Designing a minibinder against a bacterial Stage 0 sporulation protein A homolog

The surface we are covering is a patchwork of helices, strands and loops, where aromatic and aliphatic side chains lie among amides and lysines. It belongs to a bacterial Stage 0 sporulation protein A homolog, and our binder is a three-helix protein of 67 residues. Every structure and every effect on binding here is a computed estimate, and none has been measured.

The target sequence: MINIAICDDNKAMLDYLSREIGECFQEALVNTKISSFDSGKAFVLSHRSTPFDVVFLDIVMPDINGFDVAKIVRQISDETYIIFITTENNLVYDSFDFQPFNFIPKGKTHILEQKLKQVIEKLIIHISAREKVFINGALDSKHYVSPMEILYIKSNVNNAEFHLKSDTEYVRCKLDIIFSSLNHYIFARPHNRFIVNMKHIKRINFPTCEILLDNGETLPISRGYKKIFEQEYIQFTRNFI

The starting binder, our first working design: DDDDDDDREVFRLAGSTFTALYESDKDIDPLALEALDAAFAYVRGFDRERVRRRLEAIAEEAARRLQ

A model of the two together, with the target as the first chain:
Amino acid sequence: MINIAICDDNKAMLDYLSREIGECFQEALVNTKISSFDSGKAFVLSHRSTPFDVVFLDIVMPDINGFDVAKIVRQISDETYIIFITTENNLVYDSFDFQPFNFIPKGKTHILEQKLKQVIEKLIIHISAREKVFINGALDSKHYVSPMEILYIKSNVNNAEFHLKSDTEYVRCKLDIIFSSLNHYIFARPHNRFIVNMKHIKRINFPTCEILLDNGETLPISRGYKKIFEQEYIQFTRNFI
Amino acid sequence: DDDDDDDREVFRLAGSTFTALYESDKDIDPLALEALDAAFAYVRGFDRERVRRRLEAIAEEAARRLQ
Repeated sequence: MINIAICDDNKAMLDYLSREIGECFQEALVNTKISSFDSGKAFVLSHRSTPFDVVFLDIVMPDINGFDVAKIVRQISDETYIIFITTENNLVYDSFDFQPFNFIPKGKTHILEQKLKQVIEKLIIHISAREKVFINGALDSKHYVSPMEILYIKSNVNNAEFHLKSDTEYVRCKLDIIFSSLNHYIFARPHNRFIVNMKHIKRINFPTCEILLDNGETLPISRGYKKIFEQEYIQFTRNFI
Repeated sequence: DDDDDDDREVFRLAGSTFTALYESDKDIDPLALEALDAAFAYVRGFDRERVRRRLEAIAEEAARRLQ
């Protein structure tokens, strides 16, 4: 369940955004809880008590500036997604300091609806790609890790080797089963014996069928997987670049 | 260290591209929104070189449309 805040001092806009944002997530079959705040101070009070996953935030509000609100959000967590929605388009330059997910100008209703849908579709992909991965490792090492901890997974007969940033963990499981349990937004299969986290790819040499990872290791691309892997990587770049 | 200067240049390119394309209230040019998407991707830090190249291509297309 994703906890969402909407913060705008205009009550008609709050009602509109709550409906439109709710419909976008409902169409994507994503379970959400939406809380509306008609003041920045009311939002901040609630966020300090129980932080939201996402905040849709107006910048110009009478009680507290939305940038000051965003500053407080960033003091609490870098993981909260901030989406600015404002009539003040010239403030886009200043918004970058707060590491927002996006900035949506308030325009005509149909344009706002289109942009909200596009942003939320991309947001859902980014949230899904963050979901923790369960590792049922050997030697009683059952735990969850961030997907970013996983560089690649290698098949070794009856074991899968999870090559993490910190260590290597061994799981008695077939690679096919592991791959089916992973999100395919950032995990792809370039080879029968490998699953790669595409966020850790430094570069791909398609003519030589080699993947260079950020840590300097190389992984092969097999002929049977090359076309599919190339398509997956292109989609990955569209979603995250 | 000059990392902040590089970041400011990317942000200025994205902001100027957005501003140049977003002068009409009728419709927001999709290219203006693409420029913002690229800038926010750059802030997130993944594959900064490719994101910069994408933003430059967007800015070139924007300039062509405004001629």

Round 1. We begin with F11M+F40L+R44K+R50M. Binder F11 rests on target F96, and F40 lies against target F96 and P100 through F103. Binder R44 hydrogen-bonds to the target's F101 backbone, and R50 to its Y233. The variant is predicted to bind more weakly, so we leave it. It has no reliable pose, and we cannot single out a culprit.

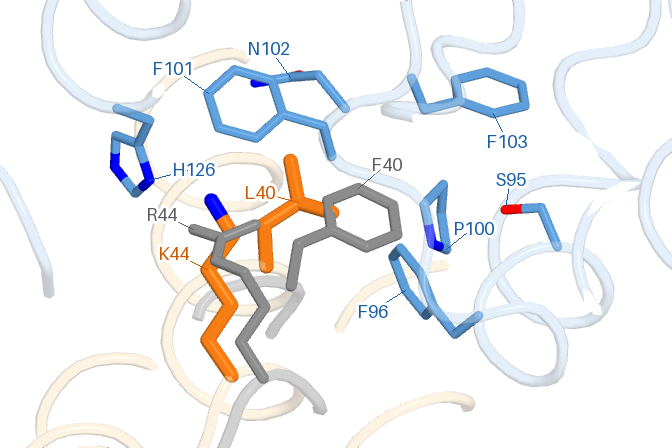
F40L and R44K near target F96, P100 through F103 and H126, with old side chains gray, new ones orange and target residues blue. Only one of the repeated predictions is pictured each time, with dashes for its possible hydrogen bonds; some don't hold up in repeat predictions, and the text doesn't count them.

Round 2. Next is D27Y+R44P. Binder D27, in a loop, grazes target I111, while R44, in the second helix, meets target F101 and H126. This pair is predicted to bind more weakly and is dropped. The placement is uncertain. Proline may disturb the helix and cannot supply arginine's hydrogen bond, though the tyrosine could also contribute.

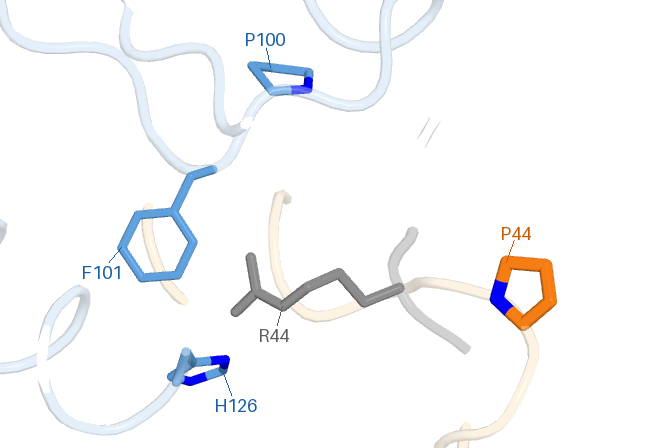
R44P, laid onto the earlier design's pose, beside target P100, F101 and H126.

Round 3. F46H changes a binder loop residue that lies against target K199, F236, F240 and I241. Predicted binding is about the same, and we keep phenylalanine. Histidine loses F240 but holds the other contacts, suggesting that a smaller, more polar ring can serve here.

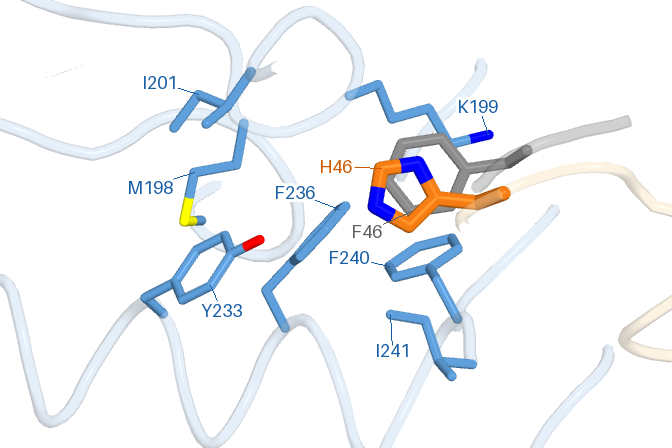
F46H among target K199, Y233, F236, F240 and I241.

Round 4. F11I+R44Q replaces the binder's ring on target F96 and its arginine at target F101. The result is predicted to bind more weakly, and the working design stands. Without a trustworthy pose, we cannot tell whether the lost ring or the shorter, neutral side chain matters more.

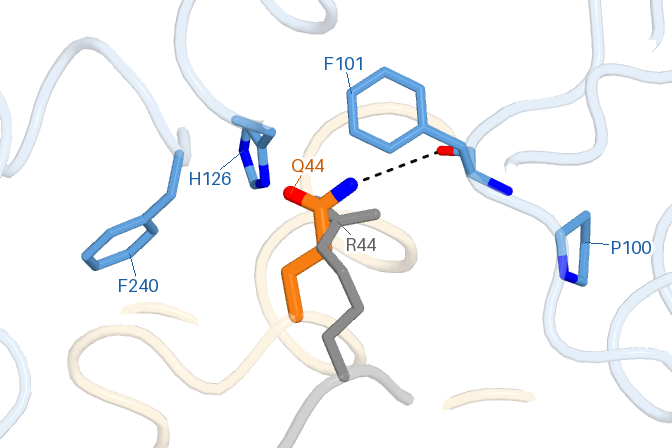
R44Q beside target P100, F101, H126 and F240.

Round 5. Now take R50L, in the binder's third helix, where arginine hydrogen-bonds to target Y233 and leans on I241. The variant is predicted to bind more weakly and is set aside. No dependable pose emerges, but leucine's side chain cannot hydrogen-bond, so losing the link to Y233 is a plausible cause.

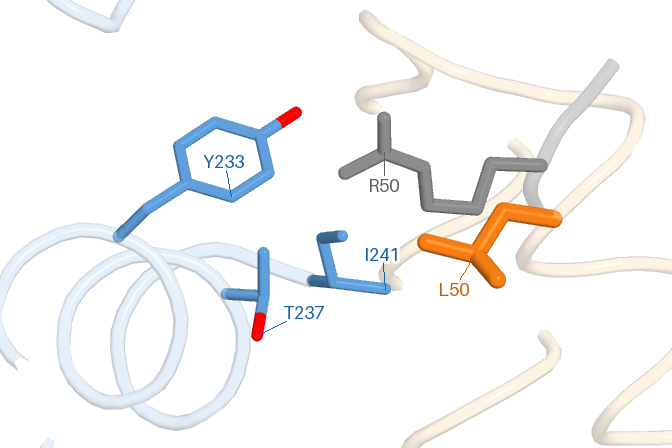
R50L near target Y233, T237 and I241.

Round 6. V43Q alters a valine in the binder's second helix that touches target Q99. This one is predicted to bind more tightly and becomes the working design. Glutamine keeps that contact and adds a hydrogen bond to the target's F96 backbone. Its longer, polar side chain probably reaches a partner that valine cannot satisfy.

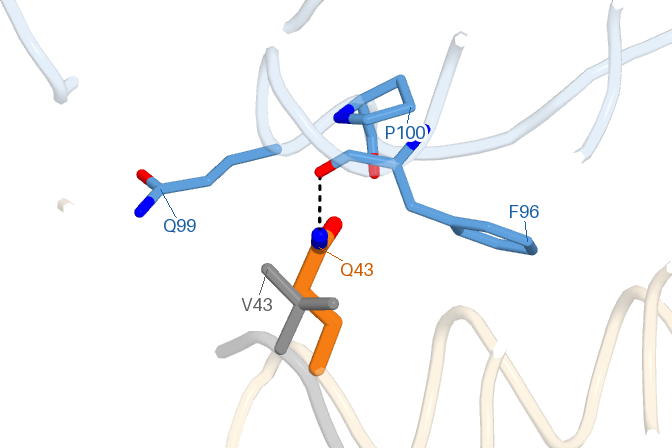
V43Q with target F96, Q99 and P100.

Round 7. With I28F, we change a binder loop residue sitting on target I111. Predicted binding hardly moves, so isoleucine stays. The ring touches the same I111 and finds no new partner, so extra bulk seems to offer little.

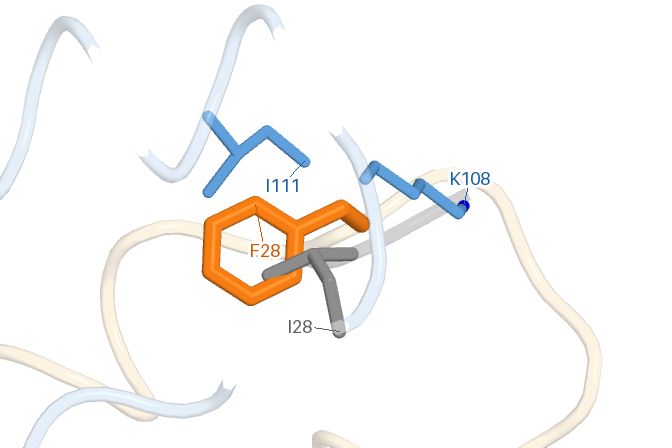
I28F beside target K108 and I111.

Round 8. K26Y+D47N involves both binder loops. K26 makes a backbone hydrogen bond with target K108, and D47 rests on target I241. The pair is predicted to bind more weakly, and we discard it. Tyrosine lies against K108 without the hydrogen bond, and asparagine only brushes I241. Either loss could be responsible.

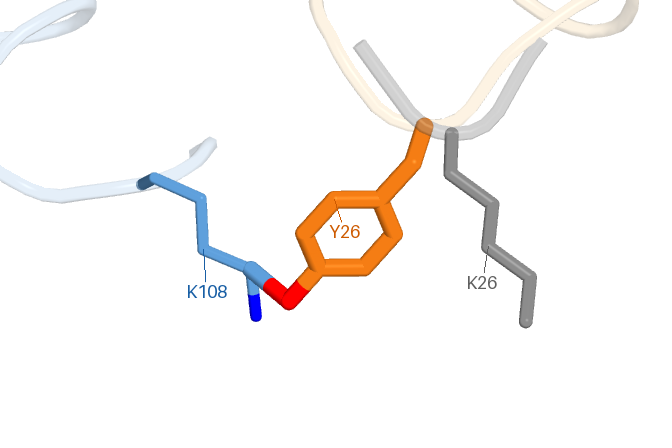
K26Y next to target K108.

Round 9. We turn to T19L in the binder's first helix, where threonine scarcely reaches target V92. The variant is predicted to bind far more tightly, and we adopt it. Leucine nestles against target N89, N90, V92 and Y93, and binder F18 gains contact with target F103. A larger nonpolar side chain apparently fills space that threonine leaves open.

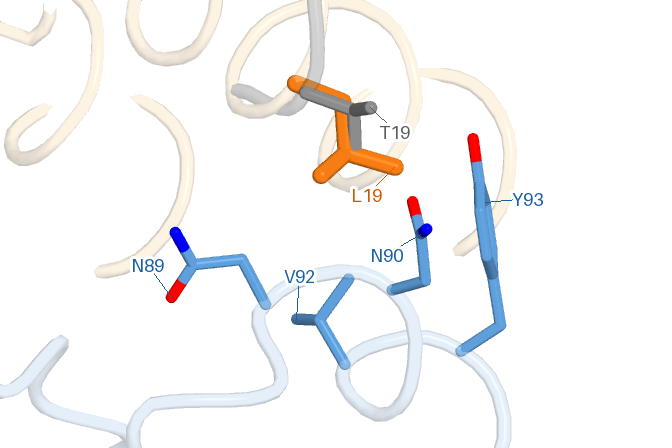
T19L among target N89, N90, V92 and Y93.

Round 10. In the same helix comes F11Y+G15A. Binder F11 lies on target F96, and G15 skims target V92 and Y93. Together they are predicted to bind more tightly, and both carry forward. Tyrosine spans Y93 and F96, and alanine touches Y93. Binder R8 and R12 also engage Y93, with R8 forming a salt bridge to target D97, although binder S16 and L19 lose their Y93 contacts. Better coverage of that ring, or a helix steadied by alanine, may explain the gain, but we cannot divide the credit.

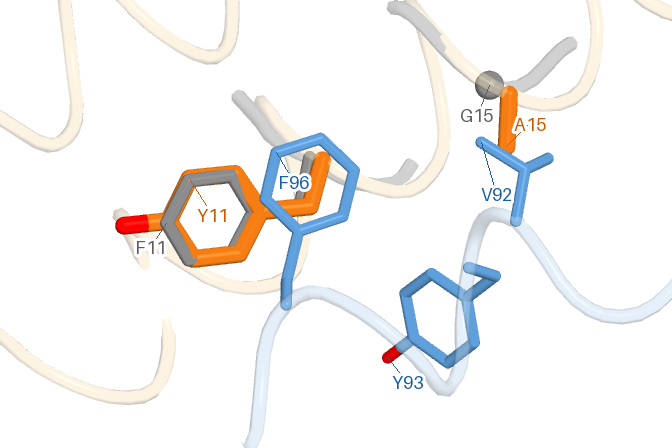
F11Y and G15A facing target V92, Y93 and F96.

Round 11. L36D changes a leucine in the binder's second helix that sits against target V92. This design is predicted to bind far more weakly, so leucine remains. Aspartate forms a salt bridge with target K115 but leaves V92, as does binder F18. The new charge pair seemingly cannot repay the lost nonpolar packing.

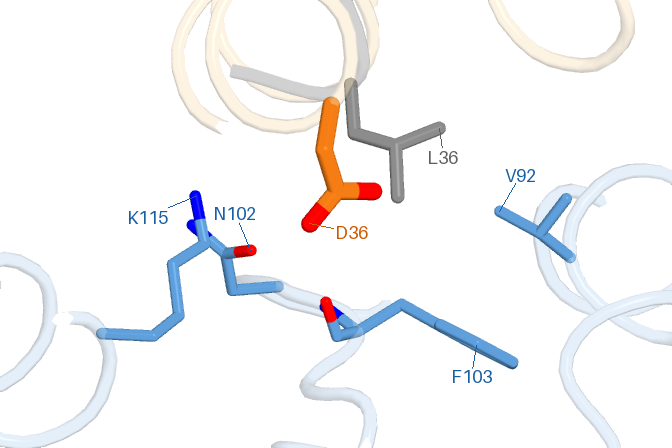
L36D near target V92, N102, F103 and K115.

Round 12. Consider F18L+F40K+R50G+R54N. Binder F18 contacts target N89, V92 and P105, while F40 covers target F96 and P100 through F103. Binder R50 rests on target I241, which R54 just grazes. The combination is predicted to bind far more weakly and is abandoned. It has no credible pose. Putting a charge among the target's rings is one suspect, but the other substitutions may share the blame.

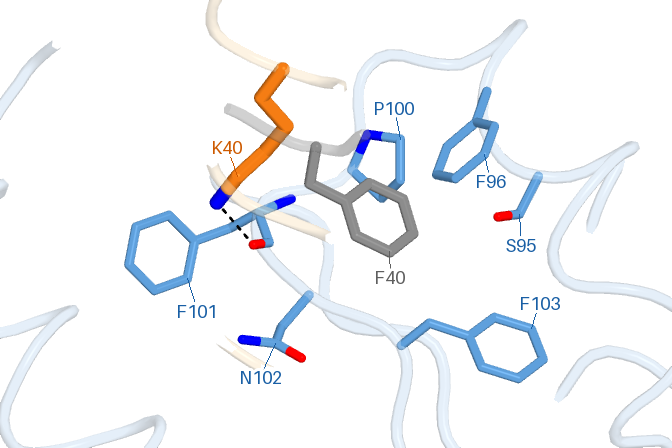
F40K beside target F96 and P100 through F103.

Round 13. In R8T+F40E, binder R8 starts out touching target Y93 and pairing with D97, while F40 occupies its aromatic patch. The variant is predicted to bind far more weakly, and we pass on it. Threonine loses the salt bridge and nearly leaves Y93. Of the old ring's partners, glutamate keeps only target F101. Both losses probably matter, though neither is tested alone.

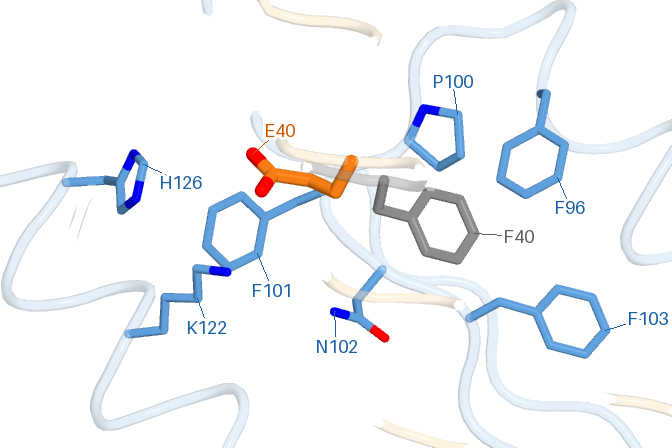
F40E with target F96, P100 through F103, K122 and H126.

Round 14. Here we have I28L+A38I+D47H+V51M. Binder I28 touches target I111, A38 has no lasting contact, D47 brushes target I241, and V51 rests on it. The set is predicted to bind more tightly and becomes our working design. Histidine hydrogen-bonds to target Y233, methionine stays on I241, isoleucine 38 grazes it, and leucine 28 loses steady contact. Binder Y22 now meets target K108, whose salt bridge passes from binder D27 to D29. The bond to Y233 may help, but no substitution is isolated.

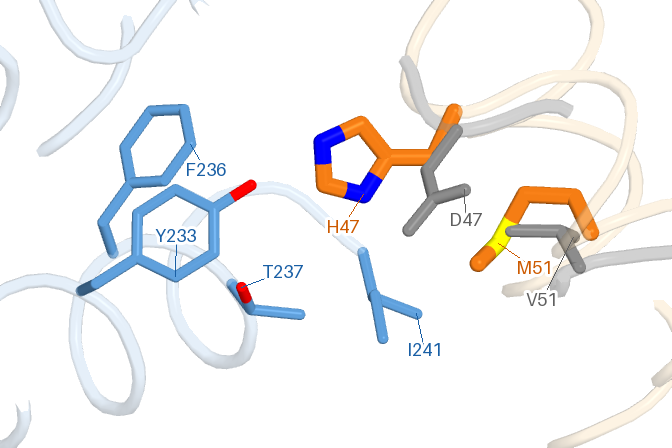
D47H and V51M near target Y233, F236, T237 and I241.

Round 15. R44K changes the binder arginine that lies on target F101 and hydrogen-bonds to its backbone. Predicted binding is essentially unchanged, so we retain arginine. Lysine preserves both interactions and touches target H126, suggesting that either long, positive side chain fits.

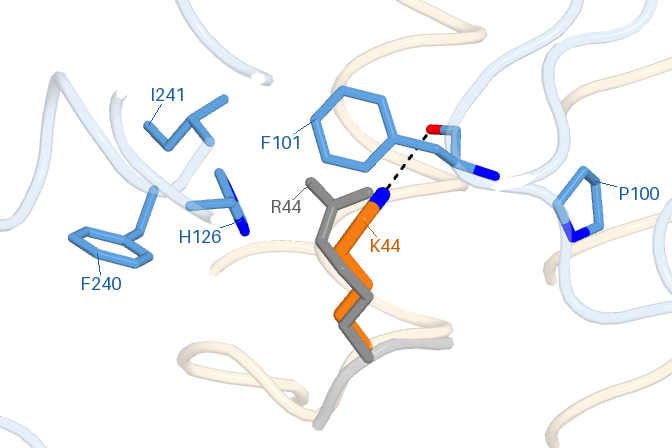
R44K beside target P100, F101 and H126.

The best design overall comes from round 14 and carries F11Y+G15A+T19L+I28L+A38I+V43Q+D47H+V51M. It is predicted to bind far more tightly than the starting binder, with a confidently modelled interface.

Its sequence: DDDDDDDREVYRLAASTFLALYESDKDLDPLALEALDIAFAYQRGFHRERMRRRLEAIAEEAARRLQ

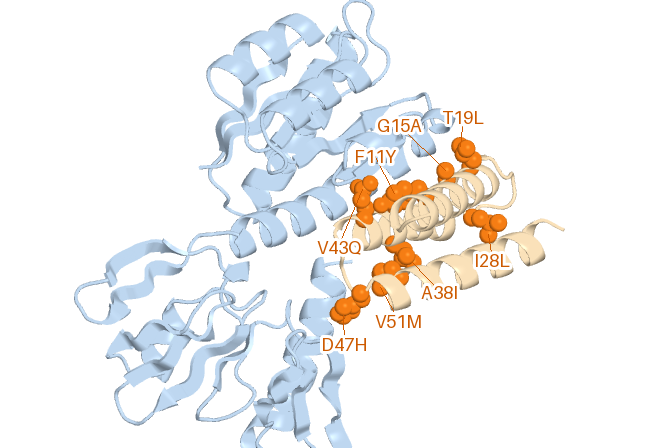
The final complex, with the target pale blue, the binder pale orange and side chains that differ from the start as orange spheres.

So what does this target want? The predictions favor nonpolar packing around its V92, Y93 and F96. The clearest evidence is for leucine at binder positions 19 and 36, with tyrosine 11 and alanine 15 supported as a pair. They also favor keeping binder F40 across target F96 and P100 through F103, although that position only ever changes in combination.

For polar contacts, the predictions favor glutamine at binder 43 and arginine or lysine at 44, both reaching the target's backbone. Near target Y233 and I241, they favor a ring at binder 46 and a hydrogen-bond partner for Y233, first R50 and later H47. They argue against aspartate at 36 and leucine at 50 and, less certainly, against a charge at 40 or proline at 44.